The target is the bacterial anaerobic class I fumarate hydratase.

Target sequence: MNKPKKTAAPLSIAEPLRITAPFNGDDLKCLKAGDIVHLSGTIFSARDAAHKKLLEAIGWGLGLPVDIKNQAIFYLGPSPAPPGKPCGSIGPTTSARMDDMTEPLLKAGLKAAIGKGKRSENAKKLFRQYGAVYFVAVGGVAAYLSRKVKKIEVVAYRYLGPEAIYRLEVKDFPLIVAYDSHGGDIFTR

Starting minibinder sequence: MNKQYVEFKEKIKASNNSPPVKVFLELLDKYEPLFDPDMSSDEYEEAFDKVFVEVMKVILEIIRKEA

Co-folded model of the target and the binder:
Amino acid sequence: MNKPKKTAAPLSIAEPLRITAPFNGDDLKCLKAGDIVHLSGTIFSARDAAHKKLLEAIGWGLGLPVDIKNQAIFYLGPSPAPPGKPCGSIGPTTSARMDDMTEPLLKAGLKAAIGKGKRSENAKKLFRQYGAVYFVAVGGVAAYLSRKVKKIEVVAYRYLGPEAIYRLEVKDFPLIVAYDSHGGDIFTR
Amino acid sequence: MNKQYVEFKEKIKASNNSPPVKVFLELLDKYEPLFDPDMSSDEYEEAFDKVFVEVMKVILEIIRKEA
């Protein structure tokens, strides 16, 4: 048991909710807009080009290259890992660019998206309609977020380089619930 | 002064100048005394994770105030 060293006032911090991906059944239904969570487990990354390829596969009636059912997609294209590091820069991209590509993935069973920024009203309605959650990660803190990624590997569309689909193993990855599955939204009252 | 904490603050300063970043840096300054120079990596990470939750609460309050 460690004792404080200087001013002995403890941090007055409520523990964030802990969630694990892939998600089970109703795991996300208890989340409310504004909740602070720590996410652990397996998630996927996909941004603009990867989304287009996924929609193309769905449109042709093809199987998806990864099973996204009950999964989270993080809107990011990670930079190459420096020598001796598990990953490079980890930070969210602007989510609104994926708005028009969101419904087919939710229909396919996706339960969460992670990004930054406000989305369209239609996108917000989709998260409620499909019982899914939109999380935001804090921008500008890539060095901190990268420490929460324990493993990263390309799992689809390798030729897209940084926009390939990556699988990430994360531990206590910090997120804010931006849209909950009940219509809650941190960007509006 | 804990070197790892100071380096993190400098990276944040270098990355952008937005008003939320200014608030973030003020919070990091507030909590700096919790980070002794001789902390283990595990102690540092545990303390930093707690500080970062406080940062996230303030960011959320800024978002809601501007709504």

All structures and binding changes described here were predicted by a model, not measured.

## Round 1: S15→E and I63→E

Binder S15, in helix 1, grazed target G140, while I63, in helix 3, rested on target I186 and F187. Changing both to glutamate greatly reduced predicted binding, and the starting design remained the parent sequence. The variant could not be placed reliably. A charge against hydrophobic residues was a plausible cause, but neither substitution was tested alone.

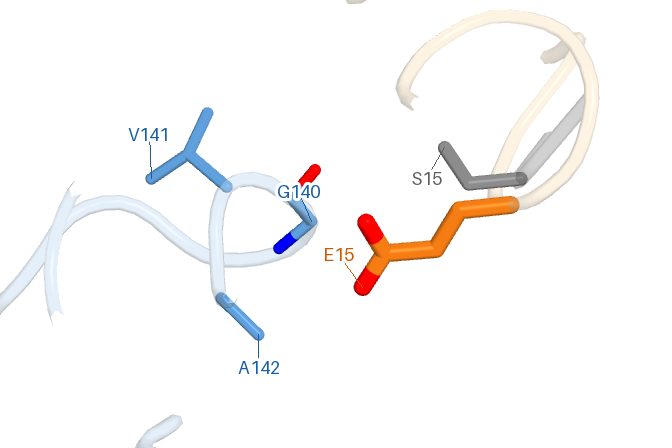
S15→E overlaid on the parent's pose near target G140, V141 and A142, with the old side chain gray, the new one orange and target residues blue. These views use one predicted model apiece and draw its polar contacts as dashes; some don't hold up in repeat predictions, and the text doesn't count them.

## Round 2: S15→F and F52→I

S15→F, beside target G140, accompanied F52→I in helix 3, where the ring had contacted target V138, V141, Y144 and P174. The variant was a poorer predicted binder and was dropped. F15 found no lasting partner and I52 kept only Y144, suggesting that isoleucine could not span this hydrophobic patch.

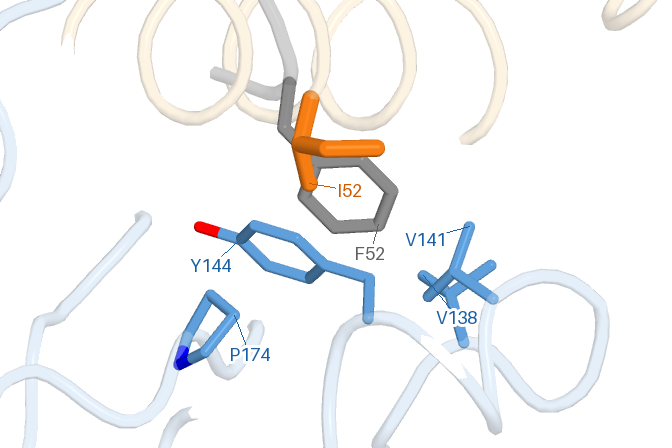
F52→I beside target V138, V141, Y144 and P174.

## Round 3: A47→Y and K57→W

In helix 3, A47 had brushed target L11, and K57 had lain against target I36. Predicted binding was essentially unchanged, so the parent sequence stayed. Y47 made no consistent contact, while W57 reached target I13 as well as I36. Gains and losses elsewhere in the interface may have cancelled out.

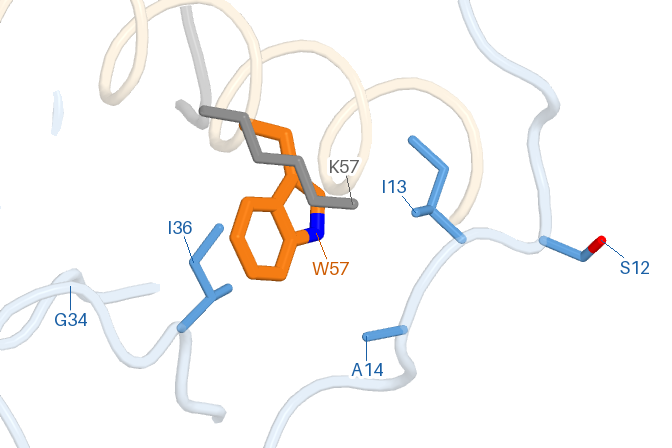
K57→W with target I13, I36 and their neighbors.

## Round 4: D36→Q and L60→F

Binder loop residue D36 had skimmed target K5 and K6, and L60, in helix 3, had sat against target G34 and I186. The pair brought a large predicted loss and was discarded. No dependable binding arrangement emerged. The ring may have been too bulky for position 60, although D36→Q could have contributed.

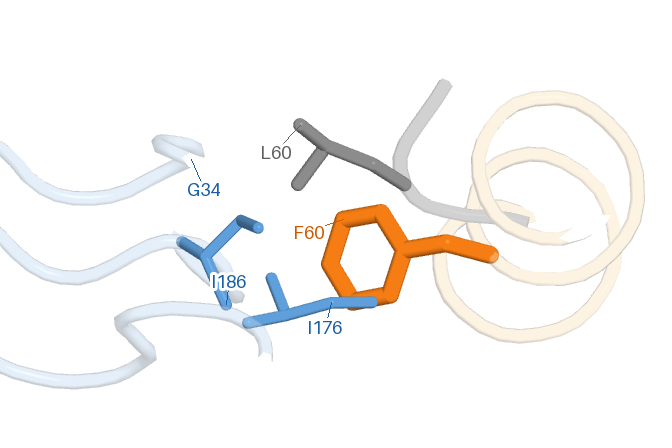
L60→F near target G34, I176 and I186.

## Round 5: K50→Y and L60→E

K50, in helix 3, had contacted target L11 and I13, while L60 met target G34 and I186. These substitutions were predicted to destabilize the complex severely and were not kept. The binder's placement became uncertain, possibly because burying a carboxylate in a nonpolar site is costly.

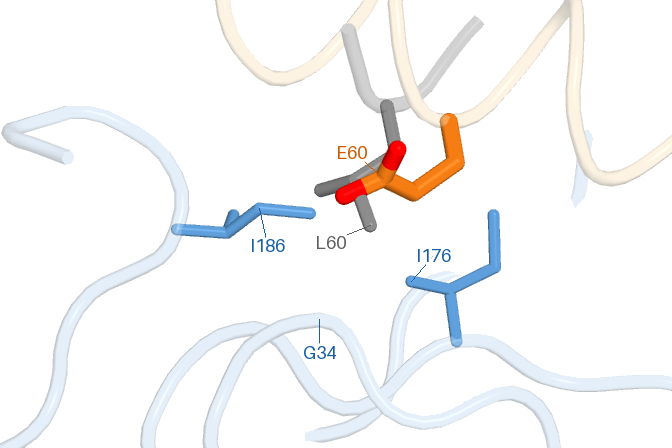
L60→E near target G34, I176 and I186.

## Round 6: Y44→F

Y44, in helix 3, had no persistent contact with the target. Removing its hydroxyl improved predicted binding, and this variant became the parent sequence. F44 only grazed target R147, but binder F8 now met R147, P20 met target V138, and N16 hydrogen-bonded to the backbone of target G140. Binder M56 lost target L175. The benefit was probably indirect, through a small shift in how the binder sat.

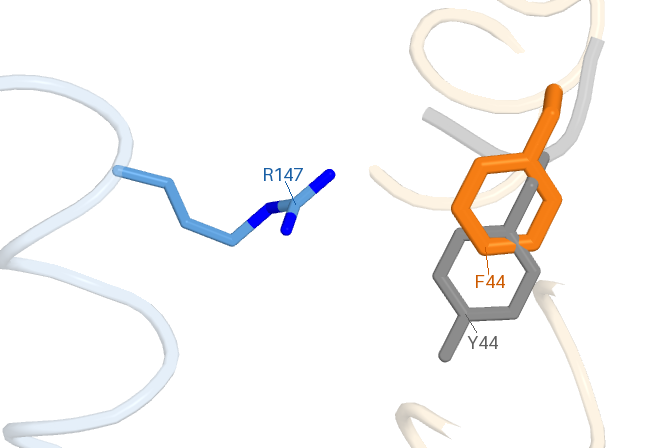
Y44→F with target R147.

## Round 7: L60→E

Glutamate alone now replaced the leucine lying against target G34 and I186. Predicted binding fell sharply, and L60 was retained. Again no reliable complex was modelled. This substitution was therefore damaging without K50→Y, supporting the idea that the site could not accommodate a buried charge.

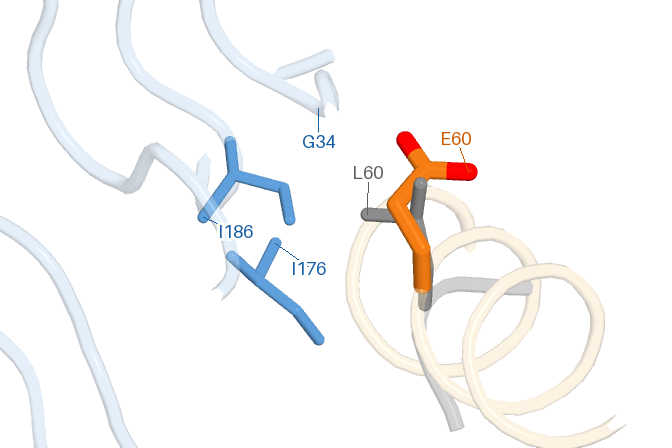
L60→E shown with target G34, I176 and I186.

## Round 8: P33→S and F48→L

P33, in helix 2, had no regular target partner, while F48, in helix 3, leaned on target Y144. The result was a better predicted binder, and both substitutions entered the parent sequence. S33 stayed out of the interface, whereas L48 touched both Y144 and target R147. Binder Y31 gained target P10, and E54 moved from target I13 to L11. Leucine may have fitted the target helix better, though this round did not separate the substitutions.

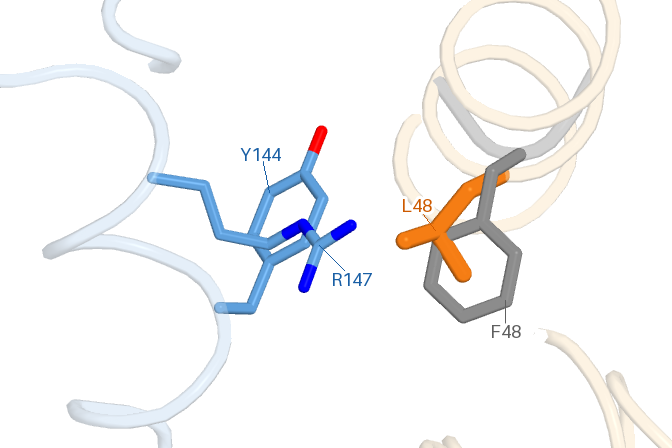
F48→L beside target Y144 and R147.

## Round 9: P20→L and K57→F

P20, in helix 2, had rested on target V138, and K57 by now only brushed target I36. A predicted loss followed, and neither substitution was kept. L20 added target V141 and F57 contacted target S12, A14 and I36, but binder L60 lost target I176 and R64 lost its hydrogen bond to target A33. The new packing may have come at the expense of more useful contacts.

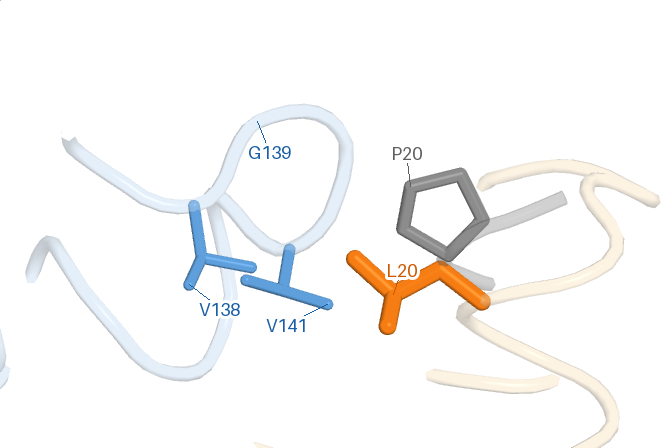
P20→L near target V138, G139 and V141.

## Round 10: Y31→H

Y31, in helix 2, had covered target P10 and L11. Histidine left predicted binding about the same and was not carried forward. Its smaller ring kept only L11, so the P10 contact appeared to contribute little.

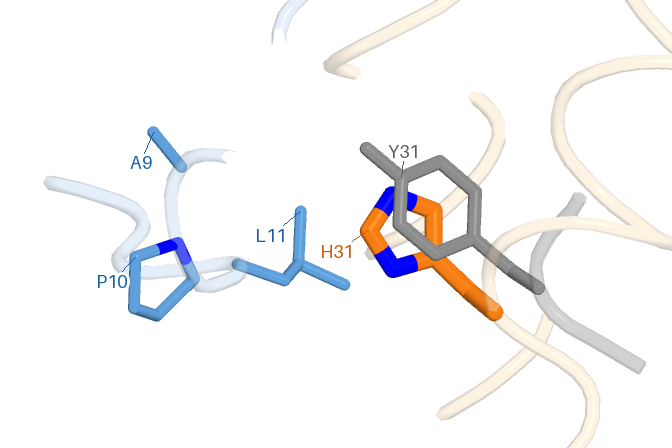
Y31→H beside target A9, P10 and L11.

## Round 11: F52→N

F52 had bridged target V138, V141, Y144 and P174. With asparagine there, predicted binding was reduced, and the parent sequence stood. N52 retained only Y144, as isoleucine had. Since polar and nonpolar replacements lost the same contacts, the ring's size and shape probably mattered.

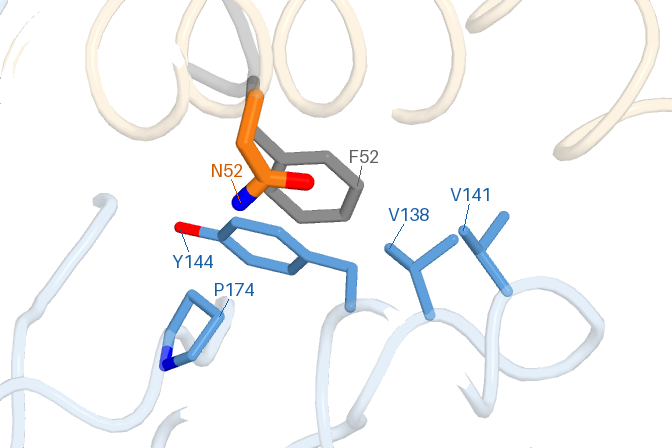
F52→N with target V138, V141, Y144 and P174.

## Round 12: E54→L and K57→I

Along helix 3, E54 had contacted target L11, and K57 had lightly touched target I36. The pair gave no clear predicted gain or loss and was set aside. L54 reached target L11 and I13, and I57 settled against I36, while binder I59 lost target V138. Extra hydrophobic surface here seemed to offer no net benefit.

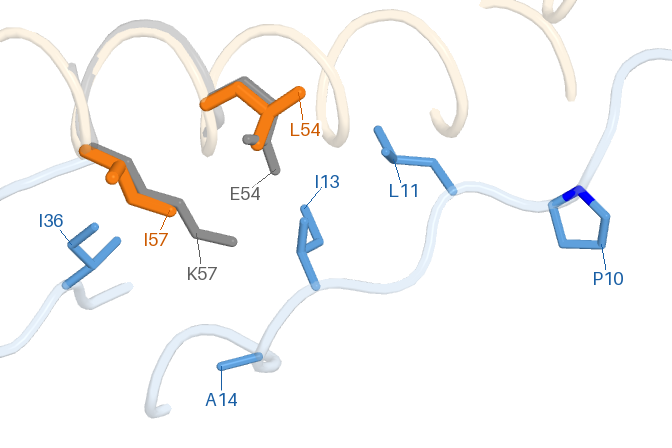
E54→L and K57→I near target L11, I13 and I36.

## Round 13: L60→I

In this parent sequence, L60 nestled against target G34, I176 and I186. Predicted binding was effectively unchanged with its isomer, and leucine stayed. I60 kept I176 and I186 and exchanged G34 for target I36. The site apparently tolerated different branching when size and hydrophobicity were preserved.

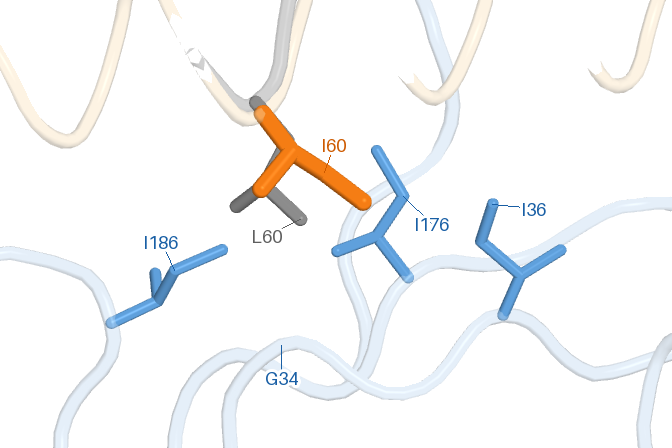
L60→I among target G34, I36, I176 and I186.

## Round 14: F52→L and R64→H

F52 had spanned target V138, V141, Y144 and P174, while R64, late in helix 3, hydrogen-bonded to the backbone of target A33. The substitutions were predicted to destabilize the complex and were dropped. L52 held only Y144 and P174, and H64 lost the hydrogen bond, merely skimming target I186 and R189. Either change could have been responsible.

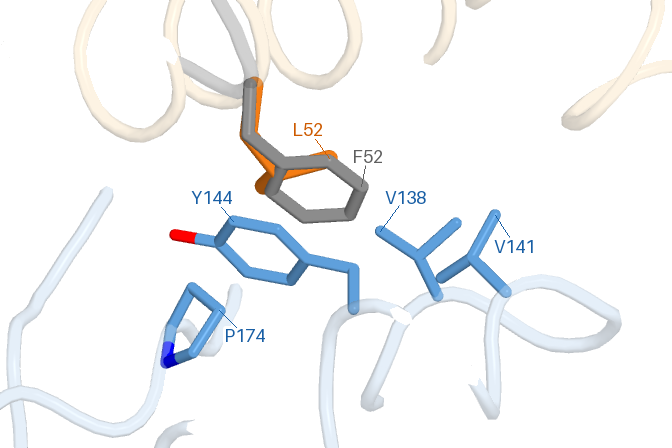
F52→L facing target V138, V141, Y144 and P174.

## Round 15: D49→Y and M56→L

In helix 3, D49 had formed a hydrogen bond with target Y144 and a salt bridge with target K148. M56 had lain across target I36, P174 and I176. This variant was a much poorer predicted binder and was discarded. Y49 instead contacted target P16 and H38, hydrogen-bonding to the latter, and L56 lost P174. Losing the aspartate's polar pairing was a likely cost, but its share could not be separated from that of M56→L.

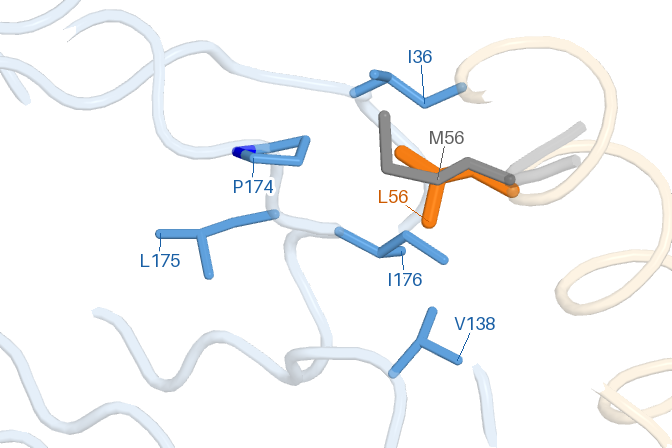
M56→L with target I36, P174, I176 and nearby residues.

## Round 16: F8→Y and V21→L

F8, in helix 1, had touched target Y144, while V21, in helix 2, grazed target G140 and V141. Predicted binding was reduced, leaving the parent sequence in place. Y8 shifted to target R147, and L21 remained marginal. Binder S18 replaced N16 in hydrogen-bonding to G140, and binder K11 lost target A143. This rearrangement may have fitted the target less well.

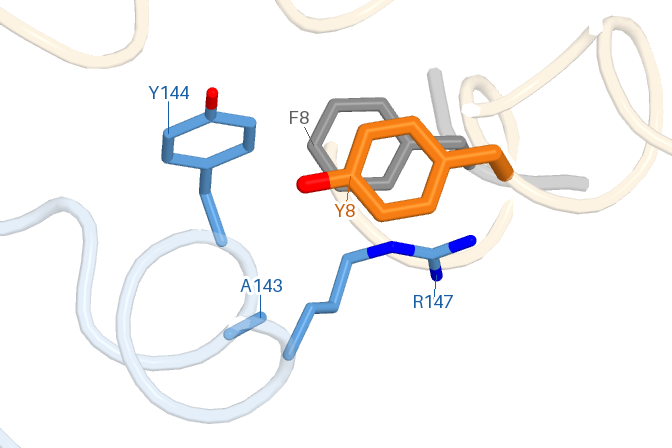
F8→Y near target A143, Y144 and R147.

## Round 17: S33→P and K65→A

Binder S33 had no sustained target contact, and K65, in helix 3, just reached target R189. Predicted binding hardly moved, and the parent sequence was kept. Both new residues were similarly peripheral. Tolerance of the restored proline pointed to F48→L as the source of the gain in round 8, unless K65→A masked an effect.

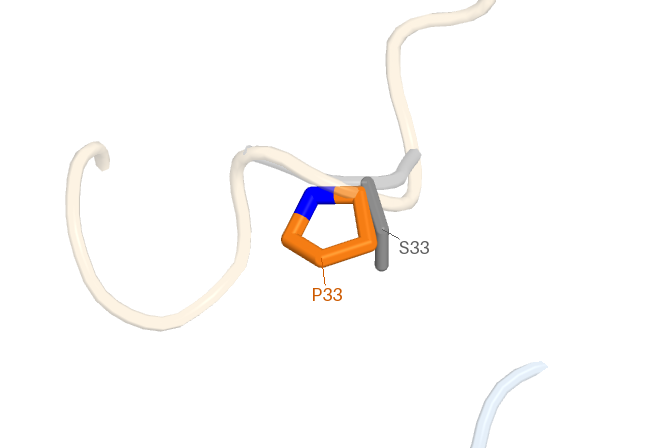
S33→P, with no target residue close enough to be drawn.

## Round 18: F24→L and Y31→F

In helix 2, F24 had met target Y144, and Y31 had met target P10 and L11. The variant was a comparable predicted binder and was not adopted. L24 only brushed target V141, F31 kept L11, and binder R64 lost its hydrogen bond to target A33. Neither the F24 ring, the Y31 hydroxyl nor that bond seemed essential.

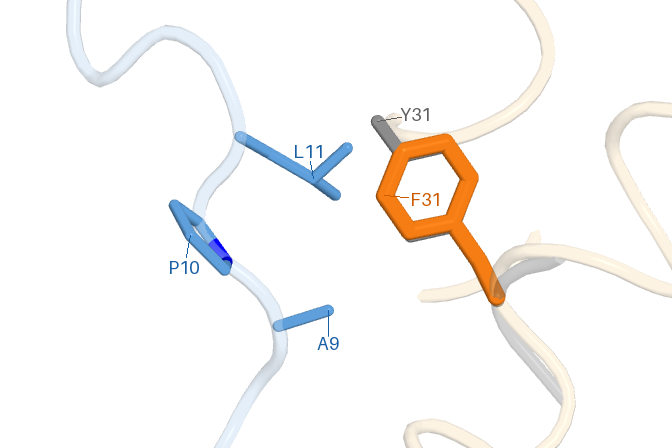
Y31→F beside target A9, P10 and L11.

## What the predictions favored

The best design came from round 8 and carried P33→S, Y44→F and F48→L. It was a far better predicted binder than the start, with a confidently modelled interface.

Final sequence: MNKQYVEFKEKIKASNNSPPVKVFLELLDKYESLFDPDMSSDEFEEALDKVFVEVMKVILEIIRKEA

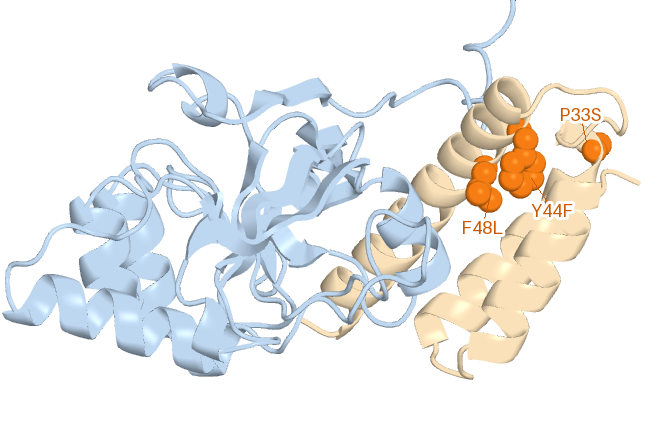
The final complex, with the target pale blue, the binder pale orange and side chains differing from the start as orange spheres.

Binder helix 3 carried most of the interface. The predictions favored phenylalanine at 52, spanning target V138, V141, Y144 and P174, and leucine or isoleucine at 60, against target I176 and I186. They also preferred phenylalanine to tyrosine at 44, and probably leucine at 48, beside target Y144 and R147.

Paired substitutions gave less direct support for keeping aspartate at 49 to meet target Y144 and K148, methionine at 56 to reach target P174, a hydrophobic residue at 63 against target I186 and F187, and phenylalanine at 8 beside target Y144.

The changes to avoid were a smaller side chain at 52 and a negative charge, or possibly an aromatic ring, at 60. Position 31 accepted other rings, while variants with added hydrophobic packing at 54 or 57 brought no predicted gain.